The target is a DUF493 family protein from Victivallis.

Target sequence: MAKQIDPQKQELRFPVDWEFRVIVETAKAEAARPALAAVLEKYEQPPLLHNGLNSSSGRYQTFKAPATLISREMMEALAADLAAVEGVKFVL

Starting minibinder: SKIEDKVIEIIMKILDYAKSKKPALAQKKARELIRELLKDESEEEVKEIYDILTEVFLKILEENQ

A model of the two together, with the target as the first chain:
């Protein structure tokens, strides 16, 4: 059985400065904010979140979480820990 | 544009997958596919597209209420 590998496939380069978009339920956002900051602190990132876009109804809001990512493993672990915070719907 | 249409198609496929039992995997796949699609775009354009994607995800969440 022959394998075909796309020679145009590109690996993600690190380190990269990234800004996660963390979409949360508004009802849980006040509790989520310090929990998200603690996740950033666990990975030695500034525990600082910025407000992003809100949904039209106000039921959802976005936090922006800057991080300097040194590897794909760090990126996925940090994203997974952010996504695990209660009230978080998506991490982009 | 053709790139915007492709990004929307990929997101719709991933959101269909996210209705499965593995939403965290769907989010990881979304990030990977978006980065691959945008690998040749400028940093400024990538930031703009991620803001558009955030708006799309917010709209989808409201529609699923």
């Amino acid at each position: 059985m022959a394998k075909q590998i796309d020679p145009q496939k590109q690996e993600l380069r690190f380190p990269v400065d990234w800004e996660f978009r963390v979409i949360v339920e508004t009802a849980k956002a006040e509790a989520a904010r310090p929990a998200l900051a603690a996740v950033l602190e666990k990975y030695e990132q500034p525990p600082l979140l910025h407000n992003g876009l809100n949904s039209s109804s106000g039921r959802y809001q976005t936090f922006k979480a800057p991080a300097t990512l040194i590897s794909r493993e760090m990126m996925e672990a940090l994203a997974a820990d952010l996504a695990a915070v209660e009230g978080v719907k998506f991490v982009l | 544009s053709k790139i915007e249409d492709k990004v929307i198609e990929i997101i719709m496929k991933i959101l269909d997958y996210a209705k499965s039992k593995k939403p965290a995997l769907a989010q990881k796949k979304a990030r990977e596919l978006i980065r691959e699609l945008l690998k040749d775009e400028s940093e400024e354009e990538v930031k703009e597209i991620y803001d558009i994607l955030t708006e799309v995800f917010l709209k989808i969440l409201e529609e699923n209420q």

All structures and outcomes here are computed, so every gain or loss is a prediction rather than a measured affinity.

What happens with lysine in place of the binder's Glu32, in helix 2, and proline in place of Glu62, in helix 3? Computed binding goes down, and the starting design remains the parent, the one on which further substitutions are made. Glu32 lies near the target's like-charged Glu76, while Glu62 hydrogen-bonds to the target loop of Ser55, Ser56 and Ser57. The variant cannot be placed reliably. Proline probably forfeits those bonds and strains the helix, though neither substitution is tested alone.

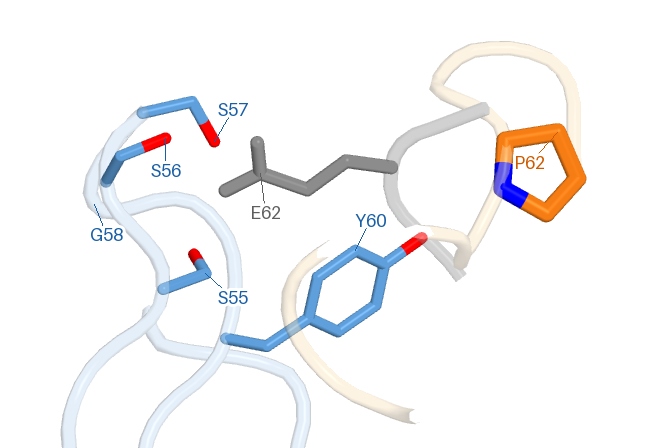
Proline in place of Glu62, with the old side chain gray, the new one orange and target residues, including Ser55, Ser56 and Ser57, blue. Throughout, dashed lines are the polar contacts of just the one model drawn; the description keeps to bonds found in a majority of the models.

How does the binder fare with glutamine in place of Lys47, in helix 3? The predicted effect is positive, and this design becomes the parent. Lysine only grazes the target's Arg21, whereas glutamine hydrogen-bonds to it through both side chain and backbone. A neutral amide likely suits this positively charged neighbor better than another positive charge does.

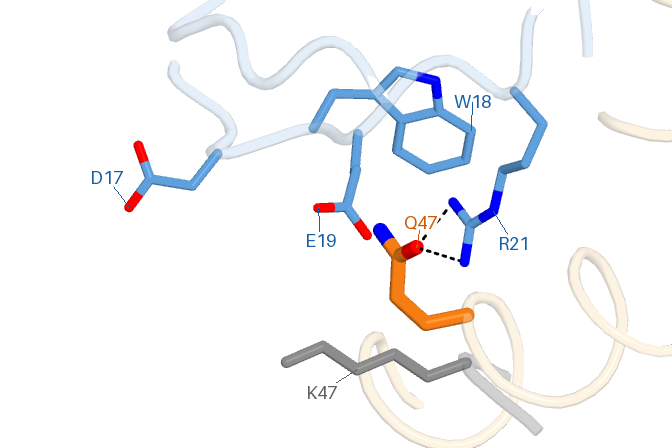
Glutamine in place of Lys47, with target residues Trp18, Glu19 and Arg21.

What follows from alanine in place of Lys19, in helix 1, and aspartate in place of Glu62? Computed binding goes up, and both are carried forward. Position 19 has no lasting target contact before or after. Asp62 keeps most of glutamate's hydrogen bonds to the target's serine loop, though it no longer touches Tyr60. The shorter acid may hold the loop with less flexibility, but the contacts do not clearly explain the gain.

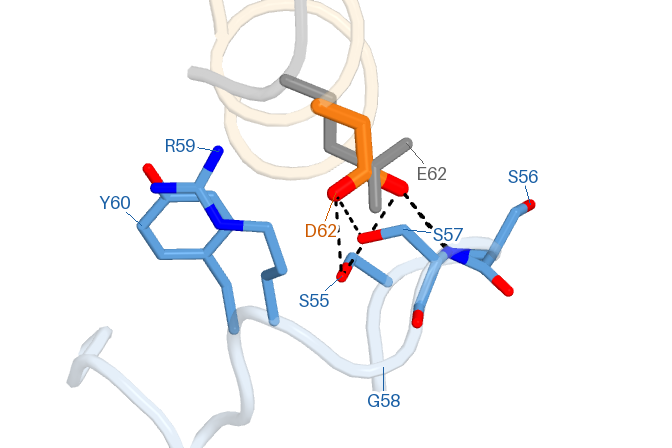
Aspartate in place of Glu62, with target residues Ser55, Ser56 and Ser57.

What about leucine in place of Gln27, in helix 2, with valine in place of Leu58, in helix 3? The predicted effect is strongly negative, so the parent stays. Gln27 hydrogen-bonds to the backbone of the target's Lys89 and rests against Phe90, while Leu58 nestles among target residues Ile23, Leu53, Asn54, Ser55 and Tyr60. No dependable arrangement emerges for the variant. Leucine's side chain cannot form that hydrogen bond, and valine may be too short to fill the patch.

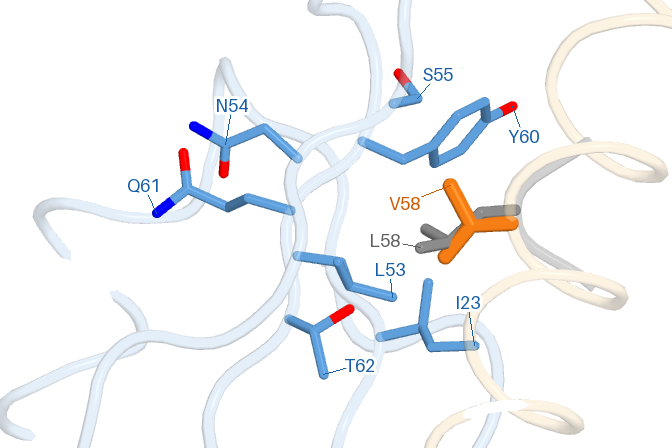
Valine in place of Leu58, with target residues Ile23, Leu53 and Tyr60.

How does helix 3 take methionine in place of Tyr50 and serine in place of Leu58? Computed binding goes down sharply, and neither is kept. In the parent, Tyr50 lies against the target's Trp18, Arg21 and Leu92; the variant's position is too uncertain to assign contacts. Small, polar serine seems poorly matched to the largely nonpolar patch that Leu58 covers, although methionine may contribute to the loss.

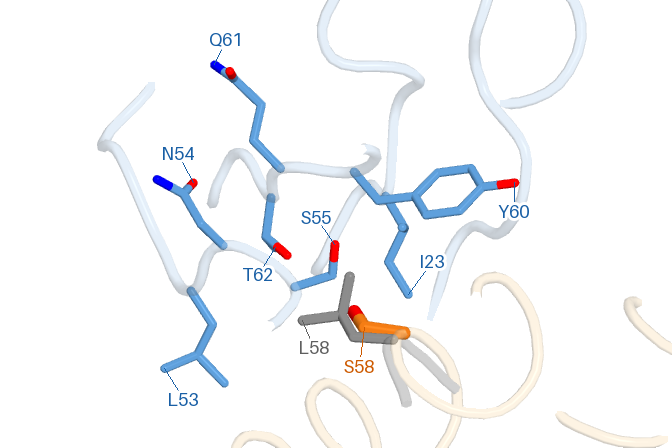
Serine in place of Leu58, with target residues Ile23, Leu53 and Tyr60.

What comes of lysine in place of Glu32 together with glutamine in place of Leu61, late in helix 3? The predicted effect is large and negative, leaving the parent unchanged. Leu61 leans on the target's Tyr60 and Lys89. Lysine at 32 should in principle relieve repulsion from the target's Glu76, yet this design has no trustworthy modelled complex, and the cause remains unresolved.

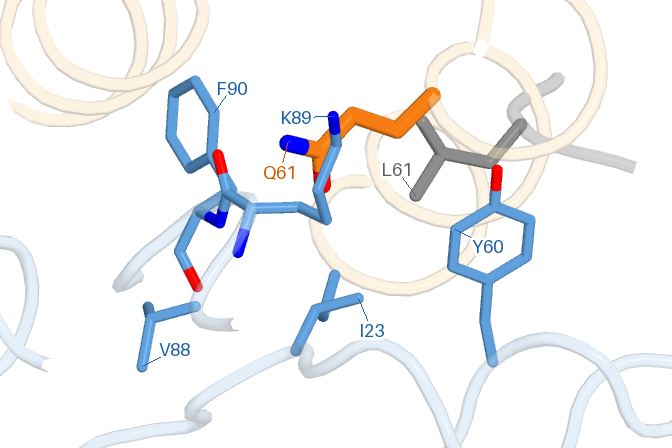
Glutamine in place of Leu61, overlaid on the parent's pose, with target residues Tyr60, Lys89 and Phe90.

What if helix 3 carries valine in place of Tyr50, methionine in place of Glu55 and tryptophan in place of Leu58? Computed binding drops steeply, and all three are discarded. Glu55 only brushes the target's Leu53, but Tyr50 and Leu58 both sit well within the interface. Tryptophan may be too bulky for leucine's site, although uncertain placement of the variant leaves that a guess.

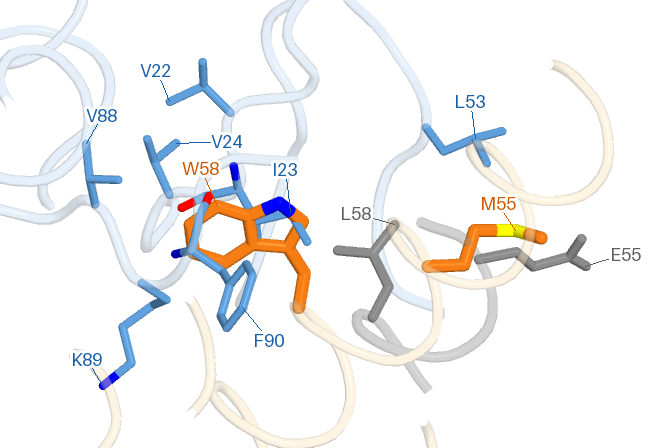
Tryptophan in place of Leu58 and methionine in place of Glu55, overlaid on the parent's pose, with target residues Ile23, Leu53 and Phe90.

Which way does the prediction move with asparagine in place of Tyr50 and isoleucine in place of Glu55? Computed binding goes down, so the parent stands. Asn50 still touches the target's Arg21 but loses Trp18 and Leu92. Ile55 settles against the target's Leu53, while the binder's Phe57 loses contact with target Ile23. The lost nonpolar contacts may outweigh the new one.

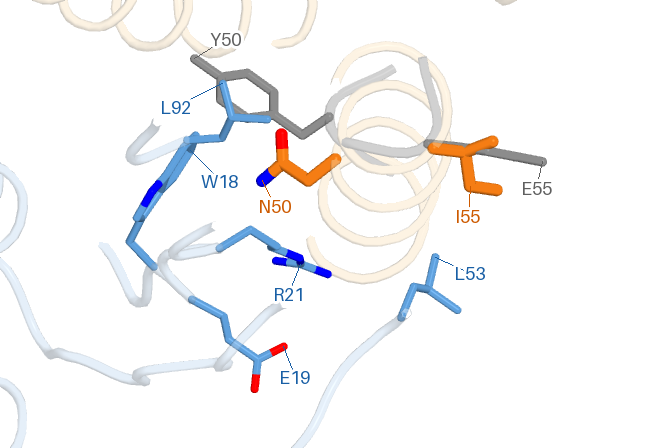
Asparagine in place of Tyr50 and isoleucine in place of Glu55, with target residues Trp18, Arg21, Leu53 and Leu92.

And if asparagine in place of Tyr50 comes with isoleucine in place of Ala30, in helix 2? Computed binding holds about level, and the parent is retained. Asn50 again keeps only the target's Arg21, but Ile30 presses against target Phe90, which alanine scarcely reaches. The binder's Glu43 and Glu55 also pick up contacts, and its Glu32 no longer sits near target Glu76. These changes may offset any cost of losing tyrosine.

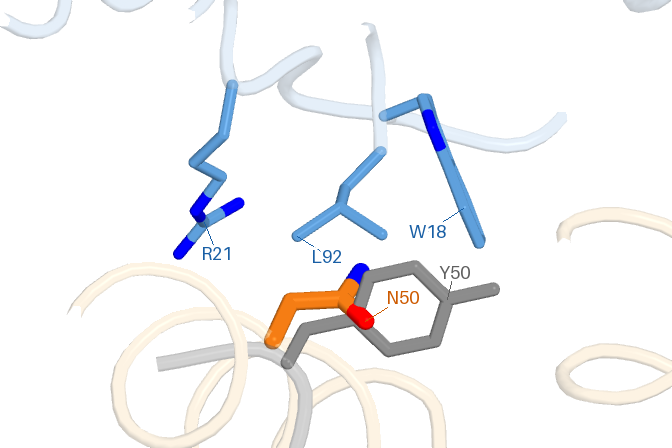
Asparagine in place of Tyr50, with target residues Trp18, Arg21 and Leu92.

What does phenylalanine in place of Gln27 do on its own? Its predicted effect is negative, and it is not kept. The ring finds the target's Ala79, Val91 and Leu92, but gives up glutamine's contact with Phe90 and hydrogen bond to the Lys89 backbone. This target strand seems better served by a polar partner for its backbone than by extra nonpolar contact.

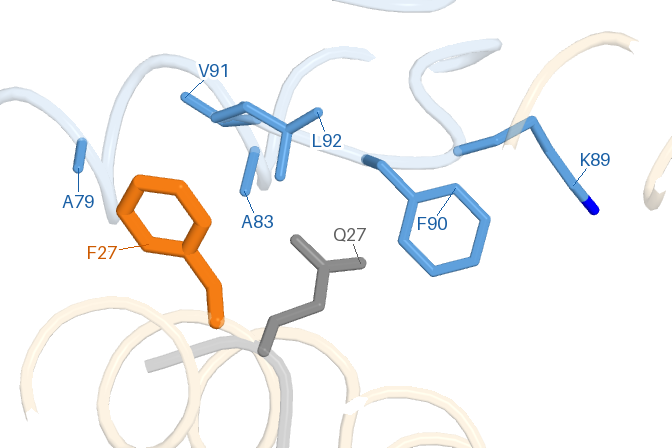
Phenylalanine in place of Gln27, with target residues Ala79, Lys89, Phe90, Val91 and Leu92.

How does a design fare with valine in place of Gln27 and leucine in place of Arg31, both in helix 2? Computed binding falls, and the parent stays. Val27 touches the target's Val91 but lacks the bond to the Lys89 backbone. Arg31 lies against target Ala79, whereas Leu31 merely skims target Trp18. Losing the reach and hydrogen-bonding ability of either long polar residue could be responsible.

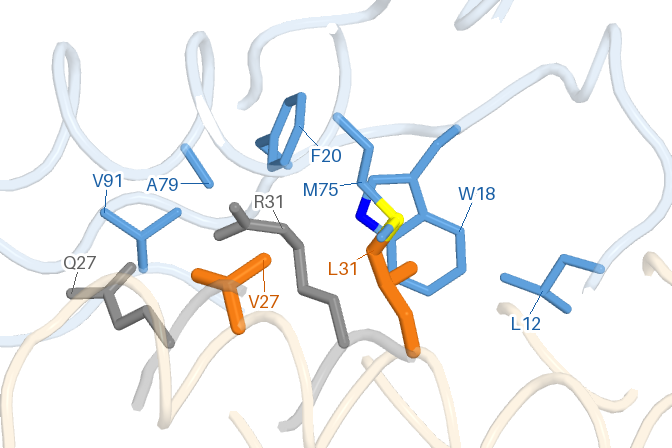
Valine in place of Gln27 and leucine in place of Arg31, with the parent overlaid on the new pose beside target residues Trp18, Ala79 and Val91.

What results from alanine in place of Arg35, in helix 2, and phenylalanine in place of Leu58? The pair has a negative predicted effect and is dropped. Ala35 keeps contact with the target's Leu12, adds Trp18 and removes a like-charge encounter with Arg72. Phe58 retains leucine's partners and adds target Gln61. Elsewhere, however, the binder's Asp51 loses its salt bridge to target Arg21, and Gln27 its bond to target Lys89. The larger ring may shift the binder enough to break them.

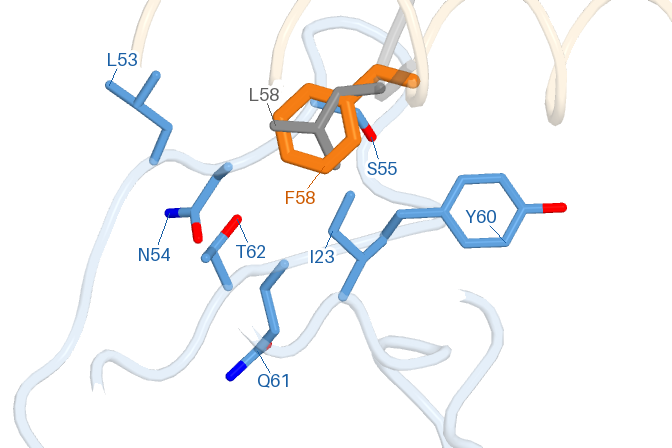
Phenylalanine in place of Leu58, with target residues Ile23, Leu53, Tyr60 and Gln61.

What happens with glycine in place of Glu43 and alanine in place of Tyr50, both in helix 3? Computed binding goes up, making this the parent. Position 43 has no stable target contact either way. Ala50 still touches the target's Trp18 and Arg21, though not Leu92. The binder's Arg31 gains a salt bridge to target Glu76, Ile34 meets target Trp18 and Pro23 meets target Phe90, while Gln27 loses its bond to target Lys89. Removing the ring may let the helices settle differently, but alanine's share is not isolated.

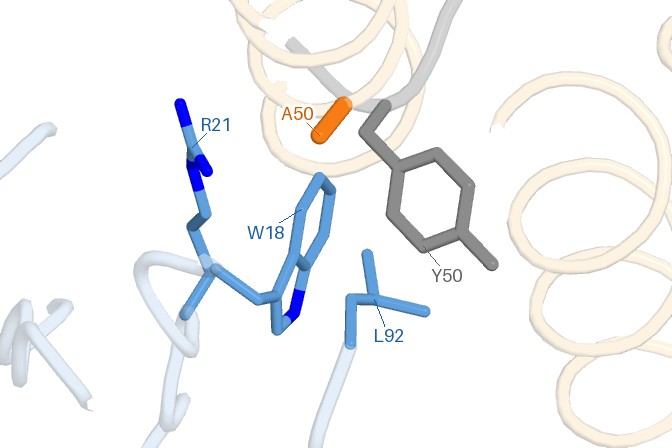
Alanine in place of Tyr50, with target residues Trp18, Arg21 and Leu92.

What about valine in place of Ala30, plus isoleucine in place of Phe57 and glutamate in place of Leu61 in helix 3? Together they have a positive predicted effect, and all three enter the parent. Val30 reaches the target's Phe90, and Ile57 touches Ile23 as well as phenylalanine's partners, Phe90 and Leu92. Glu61 keeps contact with target Tyr60 and Lys89, whose positive charge may suit it. The binder's Tyr17 and Gln27 gain bonds to that lysine's backbone, and Tyr17 replaces Pro23 against Phe90. A closer fit along this strand plausibly explains the shared gain.

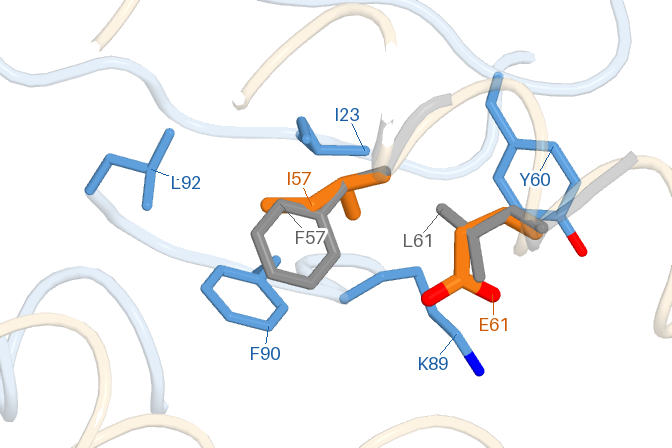
Isoleucine in place of Phe57 and glutamate in place of Leu61, with target residues Ile23, Tyr60, Lys89, Phe90 and Leu92.

How does the binder respond to leucine in place of Ile57 and methionine in place of Leu58? Computed binding goes down by a wide margin, and the parent is kept. Leu57 touches the same target residues as isoleucine, while Met58 trades the target's Tyr60 for Gln61. Some contacts even appear elsewhere, so the size of the loss is hard to explain. Exact side-chain shape may matter here.

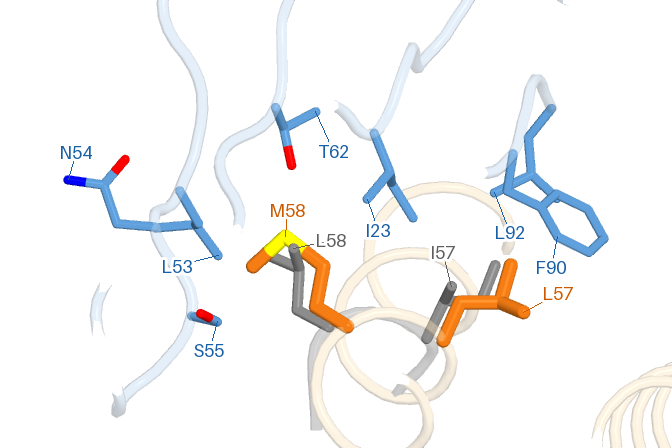
Leucine in place of Ile57 and methionine in place of Leu58, with target residues Ile23, Leu53, Phe90 and Leu92.

What follows from serine in place of Arg31 and histidine in place of Gln47? The predicted effect is strongly negative, and neither is adopted. Ser31 lacks arginine's salt bridge to the target's Glu76 and hydrogen bond to the Val91 backbone. His47 preserves the bonds to target Arg21 but loses Trp18. The binder's Tyr17 and Gln27 also release target Lys89, and Ile34 leaves Trp18. Losing arginine's anchoring is a likely cause, though histidine may contribute.

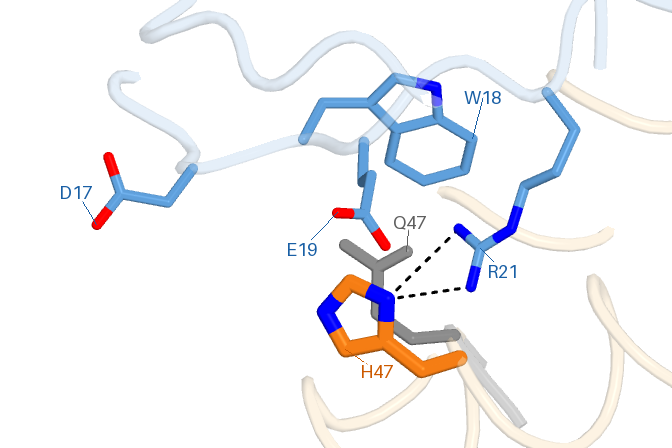
Histidine in place of Gln47, with target residues Trp18, Glu19 and Arg21.

The best design overall carries Ala19, Val30, Gly43, Gln47, Ala50, Ile57, Glu61 and Asp62. Its computed binding is far above that of the starting design, and its interface is predicted with confidence.

Final sequence: SKIEDKVIEIIMKILDYAASKKPALAQKKVRELIRELLKDESGEEVQEIADILTEVILKIEDENQ

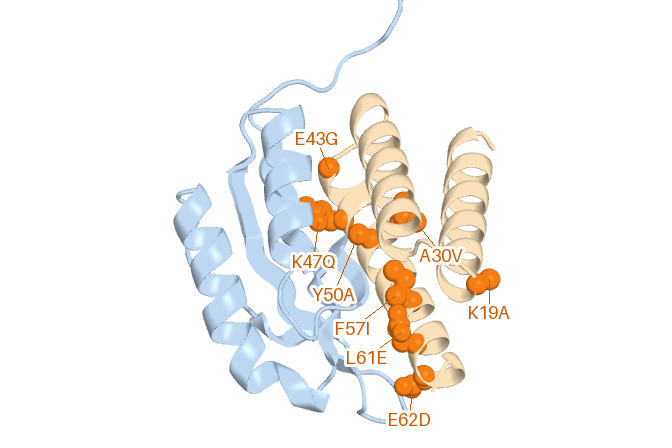
The whole final complex, with the target pale blue, the binder pale orange and side chains that differ from the start as orange spheres.

The predictions favor a binder whose helices 2 and 3 combine closely fitted nonpolar side chains with polar anchors. At the center, leucine at 58 covers the target's Ile23, Leu53 and Tyr60. Isoleucine at 57 and valine at 30 meet target Phe90, and a small alanine at 50 suffices beside target Trp18, although these three were adopted only alongside other substitutions.

Around them, the predictions favor glutamine at 47 and an acid at 51 facing the target's Arg21, glutamine at 27 and tyrosine at 17 for its Lys89 backbone, arginine at 31 for its Glu76, and aspartate at 62 for its serine loop. Glutamate at 61 is accommodated beside target Lys89.

They disfavor nonpolar residues at 27 and every tested design that replaces Leu58, whether with something smaller, larger or more flexible. Designs that shorten Arg31, or carry lysine at 32 or proline at 62, also lose computed binding. Apart from phenylalanine at 27, these cautions all rest on combined substitutions.